A glutamate on a helix of the target sits where a nanobody's framework and loops meet, with leucines and a lysine nearby. The target is a HicA family toxin from a type II toxin-antitoxin system of Brachyspira intermedia. None of these binders has been made or assayed, and all structures and outcomes are computed.

Target sequence: MSKLILKDAKTIEKLLLLLELVQQRQKGSHAFYKHEDGRCTVITFHSSKVISRPLIRKILNEINLYVEEYNNLIEKL

Starting nanobody: QVQLQESGGGLVQPGGSLRLSCAASGTIRRLGYMGWYRQAPGKERELVASINVFDDRDYAESVEGRFTISRDNVKNTLYLQMNSLKPEDTAMYYCRDITRNSWGQGTQVTVSS

Predicted complex (target, then binder):
């Protein structure tokens, strides 16, 4: 089982855009993303530090992306 | 909104070759991040090969050098060329549109003497 790669909020945002999620709104540090099929998630821009492992897992679950698919793509961003 | 239809599976002897196809239809302009998964009886589904939006290809270690993923964005069709097939490759093969979270219904590949 591949280990989850940790990245900062800007990199996770690039991932969402590449998967065709579109920013719906931004409320303070919270940016809301939605796919036309109804999947949605939130990115919080608190700092330049990497997003925690549990939060990245939550994002992946919300967008139905498997860890291996995430790891393979995120390495190229 | 996107339907995926696999074809090209079948029965083949060890060492043989097959080419799987996955035709995408519906409201689709191009293939995005796509993959082939497989599931053998009693086993969990596993990623076999993927091709991302940058045309980078990734393969499971067990198929590296034997399988080639490709796509044709004119025909909106994903392919898996499978060479040097082994009995261990026997499985139901599924096309997945990772960008759109869509799955095909699968095509059976059986490798046996």
């Amino acid at each position: 089982m591949s280990k989850l790669i940790l990245k900062d909020a800007k990199t996770i945002e690039k991932l969402l855009l590449l998967l065709e999620l579109v920013q719906q709104r931004q409320k303070g540090s919270h940016a809301f993303y939605k796919h036309e099929d109804g999947r949605c998630t939130v990115i919080t821009f608190h700092s330049s530090k990497v997003i925690s492992r549990p939060l990245i897992r939550k994002i992946l679950n919300e967008i139905n992306l498997y860890v291996e698919e995430y790891n393979n793509l995120i390495e190229k961003l | 909104q996107v339907q995926l239809q696999e074809s090209g599976g079948g029965l083949v002897q060890p060492g043989g070759s097959l080419r799987l196809s996955c035709a995408a239809s519906g409201t689709i302009r191009r293939l995005g991040y796509m993959g082939w998964y497989r599931q053998a009886p009693g086993k969990e589904r596993e990623l076999v090969a993927s091709i991302n939006v940058f045309d980078d290809r990734d393969y499971a270690e067990s198929v590296e050098g034997r399988f080639t993923i490709s796509r044709d964005n004119v025909k909106n069709t994903l392919y898996l060329q499978m060479n040097s097939l082994k009995p261990e490759d026997t499985a139901m093969y599924y096309c997945r549109d990772i960008t759109r979270n869509s799955w095909g219904q699968g095509t059976q590949v059986t490798v046996s003497s």

Residues are numbered sequentially along each chain, without an antibody numbering scheme. The glutamate is the target's Glu69, contacted by the binder's Tyr33 in CDR1, Tyr37 in the framework, and Arg96 and Ile98 in CDR3. CDR2 lies against the target's Leu18, Leu73 and Lys76. Every edit is made in the binder, on the best design so far, called the working design.

Does the isoleucine 98 to tyrosine mutant bind less well than the working design?

Prediction: Yes, far less well. Ile98 in CDR3 packs against the target's Glu69, and with tyrosine the binder finds no reliable placement. The larger ring may crowd this spot.

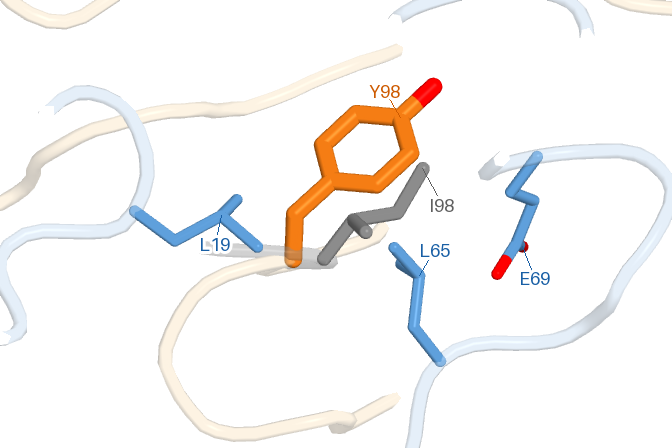
Isoleucine 98 to tyrosine near the target's Leu19, Leu65 and Glu69, with the old side chain gray, the new one orange and target residues blue. In every panel, a dashed line is a polar contact in that particular model; a bond that most other predictions lack is treated as absent in the text.

Is the tyrosine 33 to lysine mutant a better binder than the working design?

Prediction: No, it is a much poorer one. Tyr33 in CDR1 rests on the target's Glu69 and Leu73 and hydrogen-bonds to the Glu69 backbone. The mutant's position is uncertain, but a flexible, charged chain probably cannot replace a flat ring with a hydroxyl at its tip.

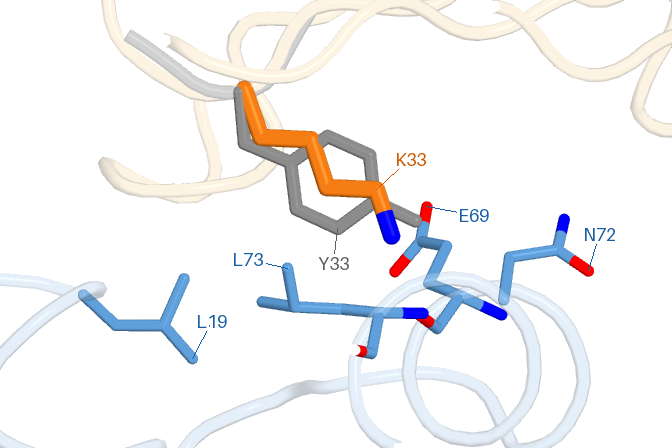
Tyrosine 33 to lysine, overlaid on the earlier pose beside the target's Leu19, Glu69 and Leu73.

Can the threonine 99 to tyrosine mutant out-bind the working design?

Prediction: No, it falls far short. Thr99 in CDR3 touches the target's Leu19 and Glu20, and its backbone hydrogen-bonds to the target's Arg39. No dependable complex emerges with tyrosine, perhaps because the loop runs too close to the target for a ring to fit.

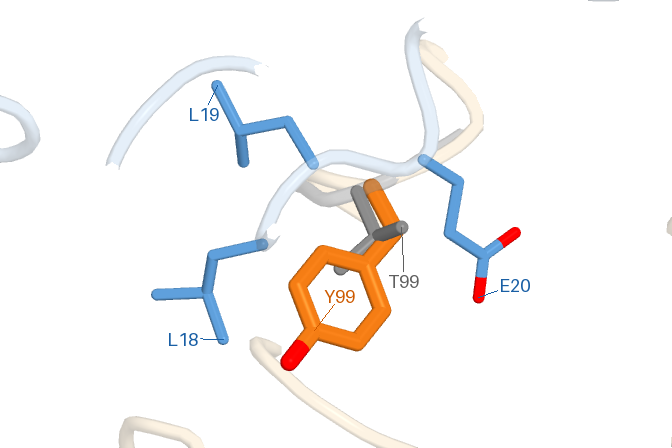
Threonine 99 to tyrosine near the target's Leu18, Leu19 and Glu20.

Do arginine 96 to tyrosine and asparagine 101 to tyrosine together make the association less stable?

Prediction: Yes, much less stable. In CDR3, Arg96 forms a salt bridge with the target's Glu69, packs against its Tyr66 and hydrogen-bonds to its Asn64 backbone, while Asn101 touches the target's Arg39 and Asn64. The mutant has no clear binding mode. Tyrosine cannot supply the salt bridge, but this pair alone cannot show which edit is responsible.

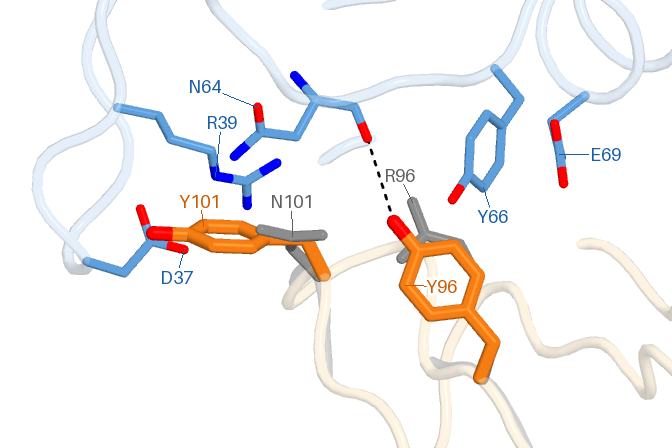
Arginine 96 to tyrosine and asparagine 101 to tyrosine, with the target's Arg39, Asn64, Tyr66 and Glu69.

Does the asparagine 52 to aspartate mutant bind less well than the working design?

Prediction: No, it binds better. Asn52 in CDR2 packs against the target's Leu73. Aspartate, nearly the same shape, keeps that contact and adds a salt bridge to the target's Lys76, a likely source of the gain. The binder's Asp58 now also pairs with that lysine, Tyr33 reaches the target's Leu19, and Asn101 hydrogen-bonds to the target's Asn64. This mutant becomes the working design.

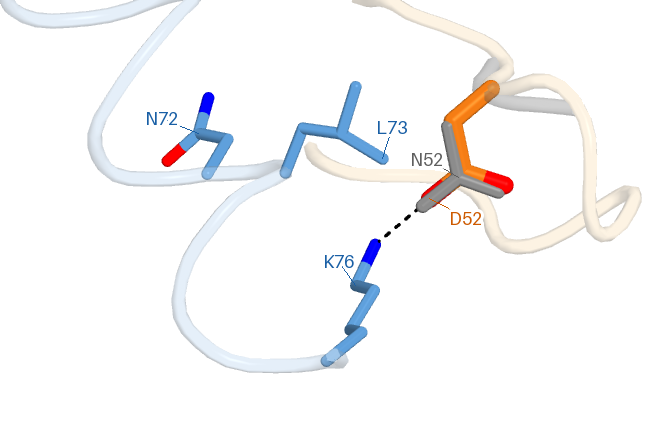
Asparagine 52 to aspartate beside the target's Asn72, Leu73 and Lys76.

Is the valine 53 to tryptophan mutant the better binder?

Prediction: No, it is far poorer. Val53 in CDR2 sits against the target's Leu18, and the mutant cannot be placed with confidence. Tryptophan is also hydrophobic, so its bulk is the more likely problem.

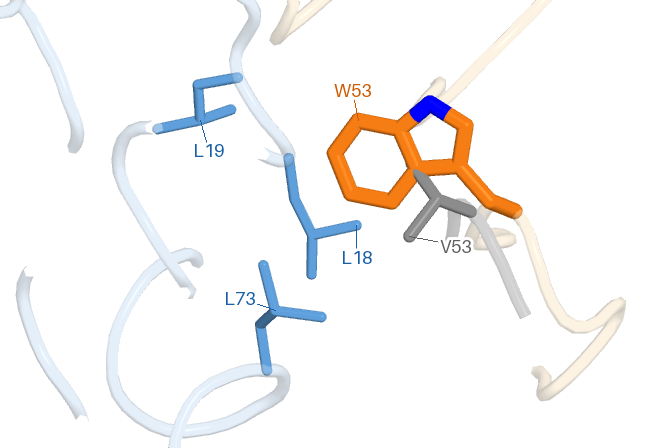
Valine 53 to tryptophan near the target's Leu18, Leu19 and Leu73.

Can asparagine 101 to tyrosine, on its own, out-bind the working design?

Prediction: No, it falls short. Tyrosine still touches the target's Arg39 and Asn64 but lacks the hydrogen bond that asparagine makes to Asn64. The missing bond or the added bulk could matter, and this mutant does not separate them.

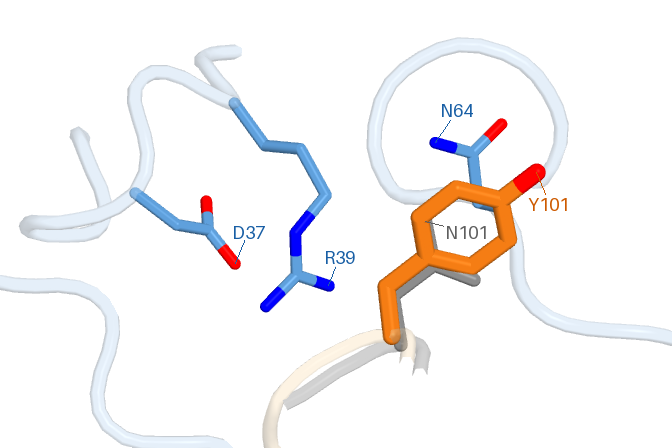
Asparagine 101 to tyrosine beside the target's Asp37, Arg39 and Asn64.

Do phenylalanine 54 to leucine and aspartate 56 to serine make the association less stable?

Prediction: No, it becomes more stable. In CDR2, Phe54 spreads over the target's Leu18, Leu73, Lys76 and Leu77, whereas leucine touches only Leu73. Ser56 keeps the aspartate's packing against the target's Lys76 and adds a hydrogen bond to it. The smaller side chains may let the loop settle more comfortably, though neither edit can take the credit alone. Both enter the working design.

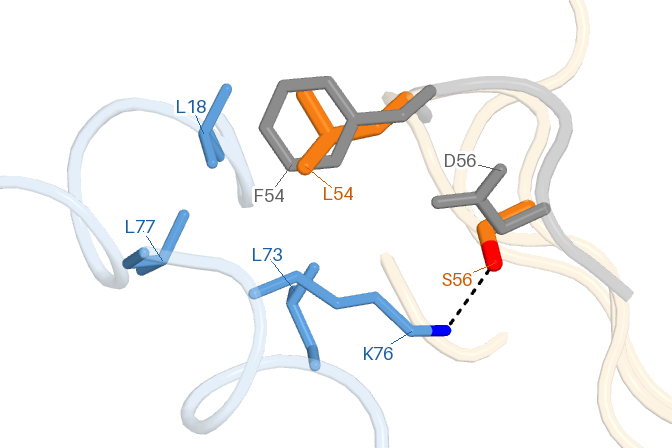
Phenylalanine 54 to leucine and aspartate 56 to serine, with the target's Leu18, Leu73, Lys76 and Leu77.

Does the asparagine 101 to leucine mutant bind less well than the working design?

Prediction: Yes, by a wide margin. Leucine stays against the target's Arg39 and Asn64 and gives up the hydrogen bond to Asn64. A protruding hydrophobic group may suit these polar neighbors badly, although the contacts do not account for so large a drop.

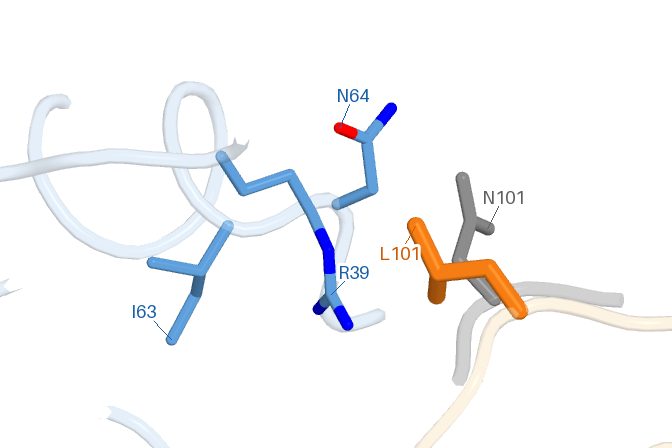
Asparagine 101 to leucine near the target's Arg39, Ile63 and Asn64.

Is the asparagine 101 to proline mutant a better binder than the working design?

Prediction: No, they are on par. Proline also touches the target's Arg39 and Asn64 without the hydrogen bond, and a backbone bond from the binder's Thr99 to the target's His35 disappears. Losing the Asn64 bond therefore cannot by itself explain the tyrosine and leucine results, and compactness may count for more. The working design keeps asparagine.

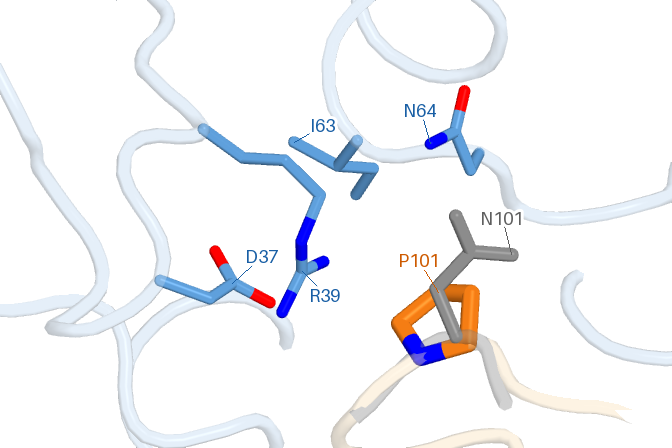
Asparagine 101 to proline near the target's Asp37, Arg39 and Asn64.

Can the valine 53 to proline mutant out-bind the working design?

Prediction: Yes, it can. Proline keeps valine's contact with the target's Leu18 and also reaches its Leu73. Unlike tryptophan, it offers hydrophobic surface with little bulk, and it may steady the CDR2 backbone. The gain comes even though the binder's Thr99 loses its bond to the target's His35 and Asn101 leaves the target's Arg39. Pro53 joins the working design.

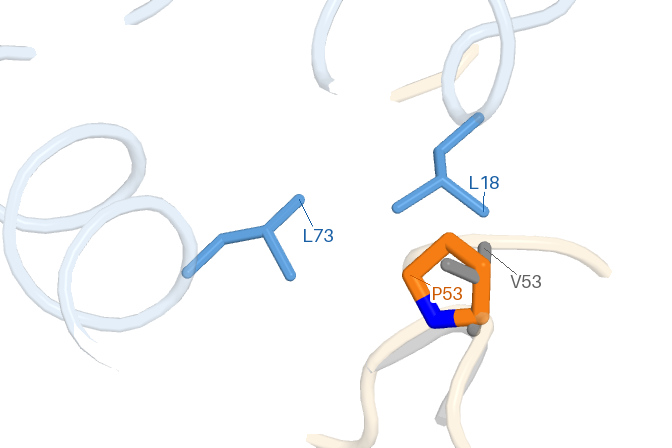
Valine 53 to proline against the target's Leu18 and Leu73.

Do arginine 30 to serine and leucine 54 to phenylalanine make the association less stable?

Prediction: Yes, it becomes less stable. Arg30 in CDR1 began with a salt bridge to the target's Glu20, but it now has no lasting contact, and neither does serine. Leu54, by this stage resting on the target's Leu18, gives way to a ring touching Leu18, Leu73 and Leu77, while the binder's Pro53 loses Leu73. The ring may displace its neighbor, but an effect of the serine cannot be excluded.

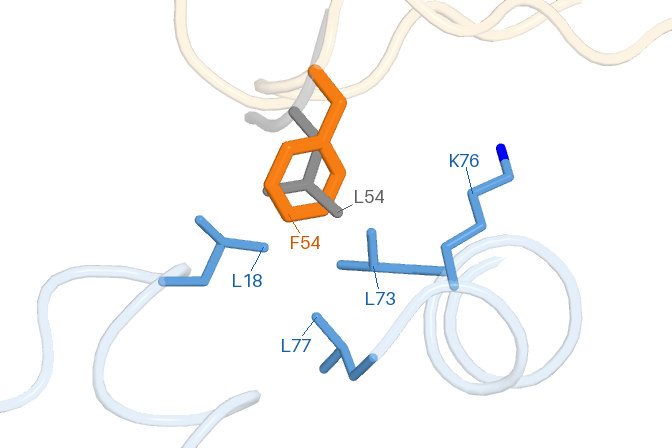
Leucine 54 to phenylalanine among the target's Leu18, Leu73, Lys76 and Leu77.

Does the aspartate 52 to tyrosine mutant bind less well than the working design?

Prediction: Yes, far less well. Tyrosine packs against the target's Asn72, Leu73 and Lys76 but cannot form aspartate's salt bridge to the lysine. The binder's Pro53, Leu54 and Asp58 lose their contacts with the target's Leu73, Leu18 and Asn72, respectively, which suggests that the ring pushes CDR2 out of place.

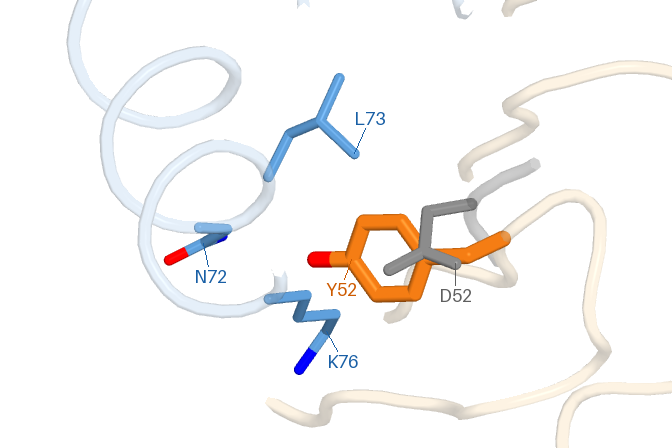
Aspartate 52 to tyrosine beside the target's Asn72, Leu73 and Lys76.

Is the tyrosine 33 to aspartate mutant the better binder?

Prediction: No, it is much poorer. Tyrosine's packing against the target's Leu19, Glu69 and Leu73 is gone, along with its bond to the Glu69 backbone. The binder docks differently, with Asp33 forming a salt bridge to the target's Arg25. As with lysine, loss of the ring is a likely cause, and Glu69 may also repel the acid.

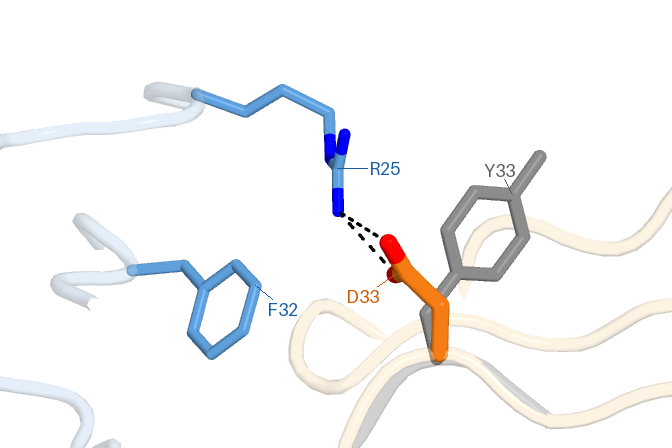
Tyrosine 33 to aspartate, with the earlier binder overlaid on the mutant's pose near the target's Arg25 and Phe32.

Can the mutant with aspartate 52 to asparagine and arginine 100 to glutamine out-bind the working design?

Prediction: No, it ties. Asn52 keeps the target's Leu73 but loses the salt bridge to Lys76, and the binder's Ser56 loses its hydrogen bond to that lysine. In CDR3, Gln100 replaces a salt bridge to the target's Glu20 with hydrogen bonds to Glu20 and His35, while the binder's Thr99 and Asn101 regain the target's His35 and Arg39. Gains in one loop may offset losses in the other, though glutamine is not tried alone. Neither edit is kept.

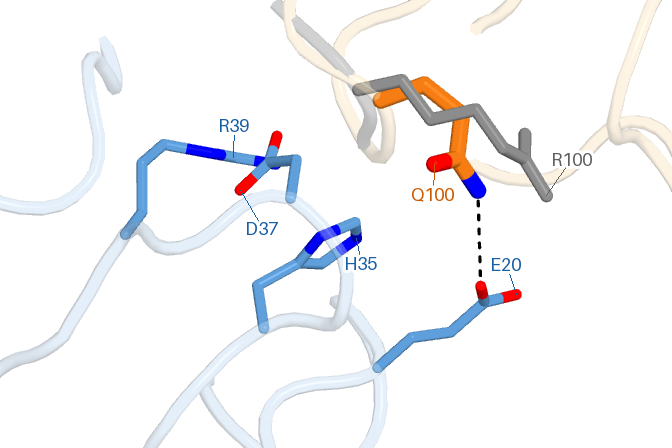
Arginine 100 to glutamine near the target's Glu20, His35 and Arg39.

Do tyrosine 33 to glutamate and leucine 54 to alanine make the association less stable?

Prediction: Yes, much less stable. The edits remove the ring that covers the target's Leu19, Glu69 and Leu73 and shorten the side chain on its Leu18, leaving no trustworthy pose. The result agrees with the other replacements of Tyr33, but the alanine's share is unknown.

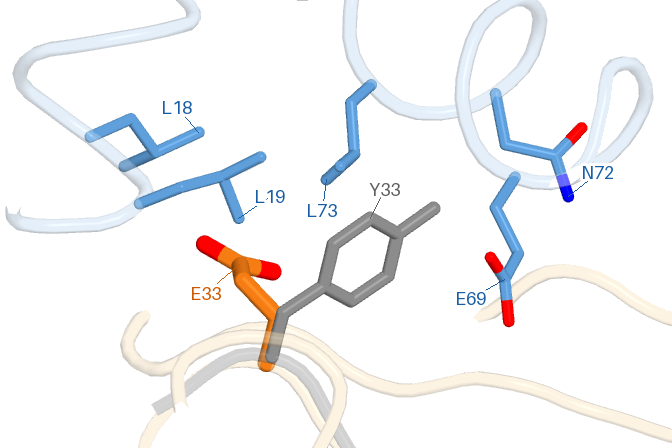
Tyrosine 33 to glutamate near the target's Leu19, Glu69 and Leu73.

Does the serine 56 to proline mutant bind less well than the working design?

Prediction: Yes, far less well. Proline still touches the target's Lys76 but has no hydroxyl to bond with it, and the binder's Pro53 slips off the target's Leu73. New bonds from the binder's Arg30 and Thr99 to the target's Glu20 and His35 do not compensate. Since the tied mutant with Gln100 also lacks the serine's bond, distortion of CDR2 may be the larger cost.

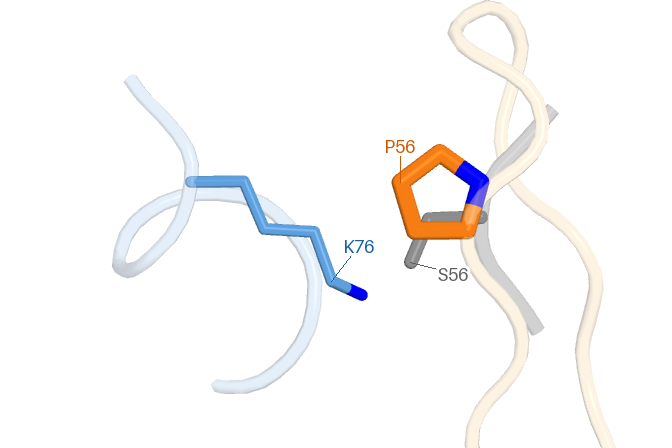
Serine 56 to proline beside the target's Lys76.

Is the arginine 96 to glycine mutant a better binder than the working design?

Prediction: No, it is far poorer. Glycine has no side chain to pair with the target's Glu69, lie against its Tyr66 or reach its Asn64 backbone, and no convincing complex forms. Because this edit stands alone, it supports the view that Arg96 anchors CDR3.

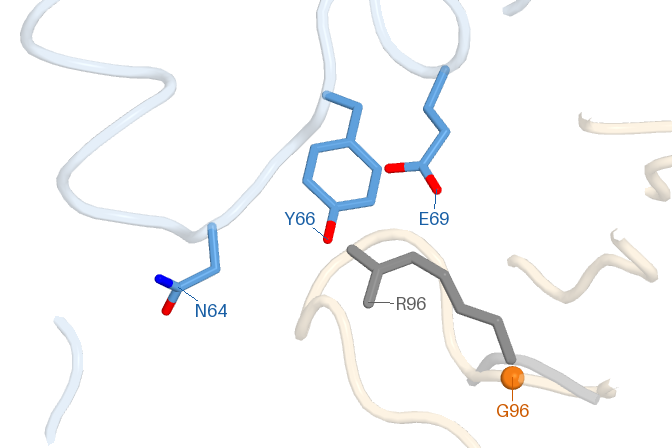
Arginine 96 to glycine, overlaid on the earlier pose with the target's Asn64, Tyr66 and Glu69.

Can the isoleucine 98 to arginine mutant out-bind the working design?

Prediction: No, it falls far short. Isoleucine packs against the target's Glu69, and although arginine carries the complementary charge, the mutant's placement is unresolved. Together with the tyrosine result, this suggests a space suited to a compact hydrophobic side chain.

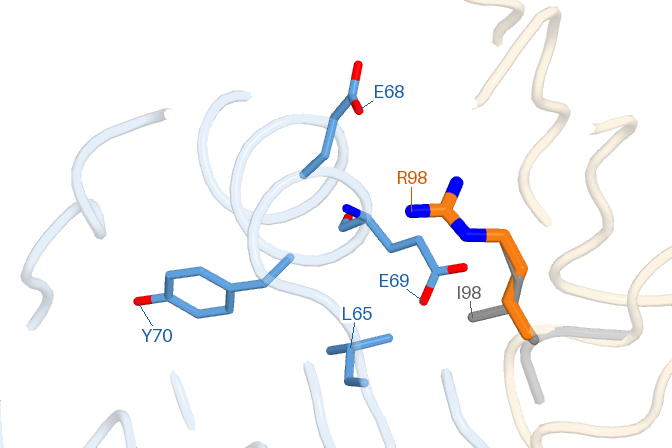
Isoleucine 98 to arginine, overlaid on the earlier pose near the target's Leu65, Glu68 and Glu69.

The best design overall carries asparagine 52 to aspartate, valine 53 to proline, phenylalanine 54 to leucine and aspartate 56 to serine, all in CDR2. It is predicted to bind far better than the starting nanobody, and its interface is modelled with confidence.

Final nanobody: QVQLQESGGGLVQPGGSLRLSCAASGTIRRLGYMGWYRQAPGKERELVASIDPLDSRDYAESVEGRFTISRDNVKNTLYLQMNSLKPEDTAMYYCRDITRNSWGQGTQVTVSS

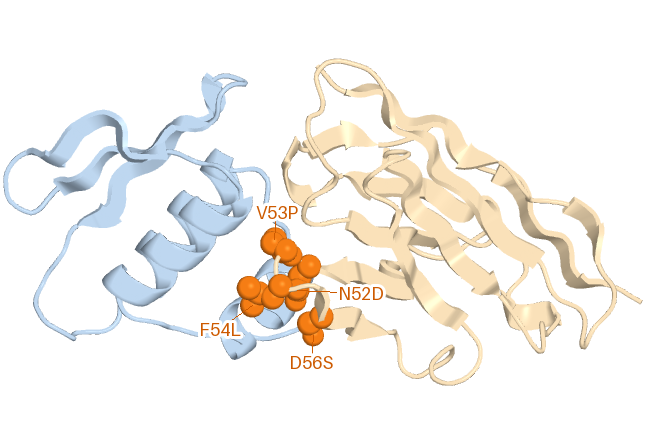
The whole final complex, with the target pale blue, the binder pale orange and the side chains that differ from the start as orange spheres.

The predictions favor a binder that surrounds the target's Glu69 with an aromatic Tyr33, a positively charged Arg96 and a compact, hydrophobic Ile98. The binder's framework residues Tyr37, Leu47 and Trp103 add contacts along the target's Tyr66, Glu68 and Glu69, though they are never varied. In CDR3, the predictions favor the small Thr99, asparagine or proline at 101, and a partner for the target's Glu20 at 100, either arginine or possibly glutamine.

In CDR2, they favor modest hydrophobic side chains, Pro53 and Leu54, against the target's Leu18 and Leu73, and short acidic or polar ones, Asp52, Ser56 and Asp58, around its Lys76. They disfavor charged residues at binder position 33, loss of Arg96, proline at 56, arginine at 98, leucine at 101, and large aromatic rings at 52, 53, 98, 99 and 101.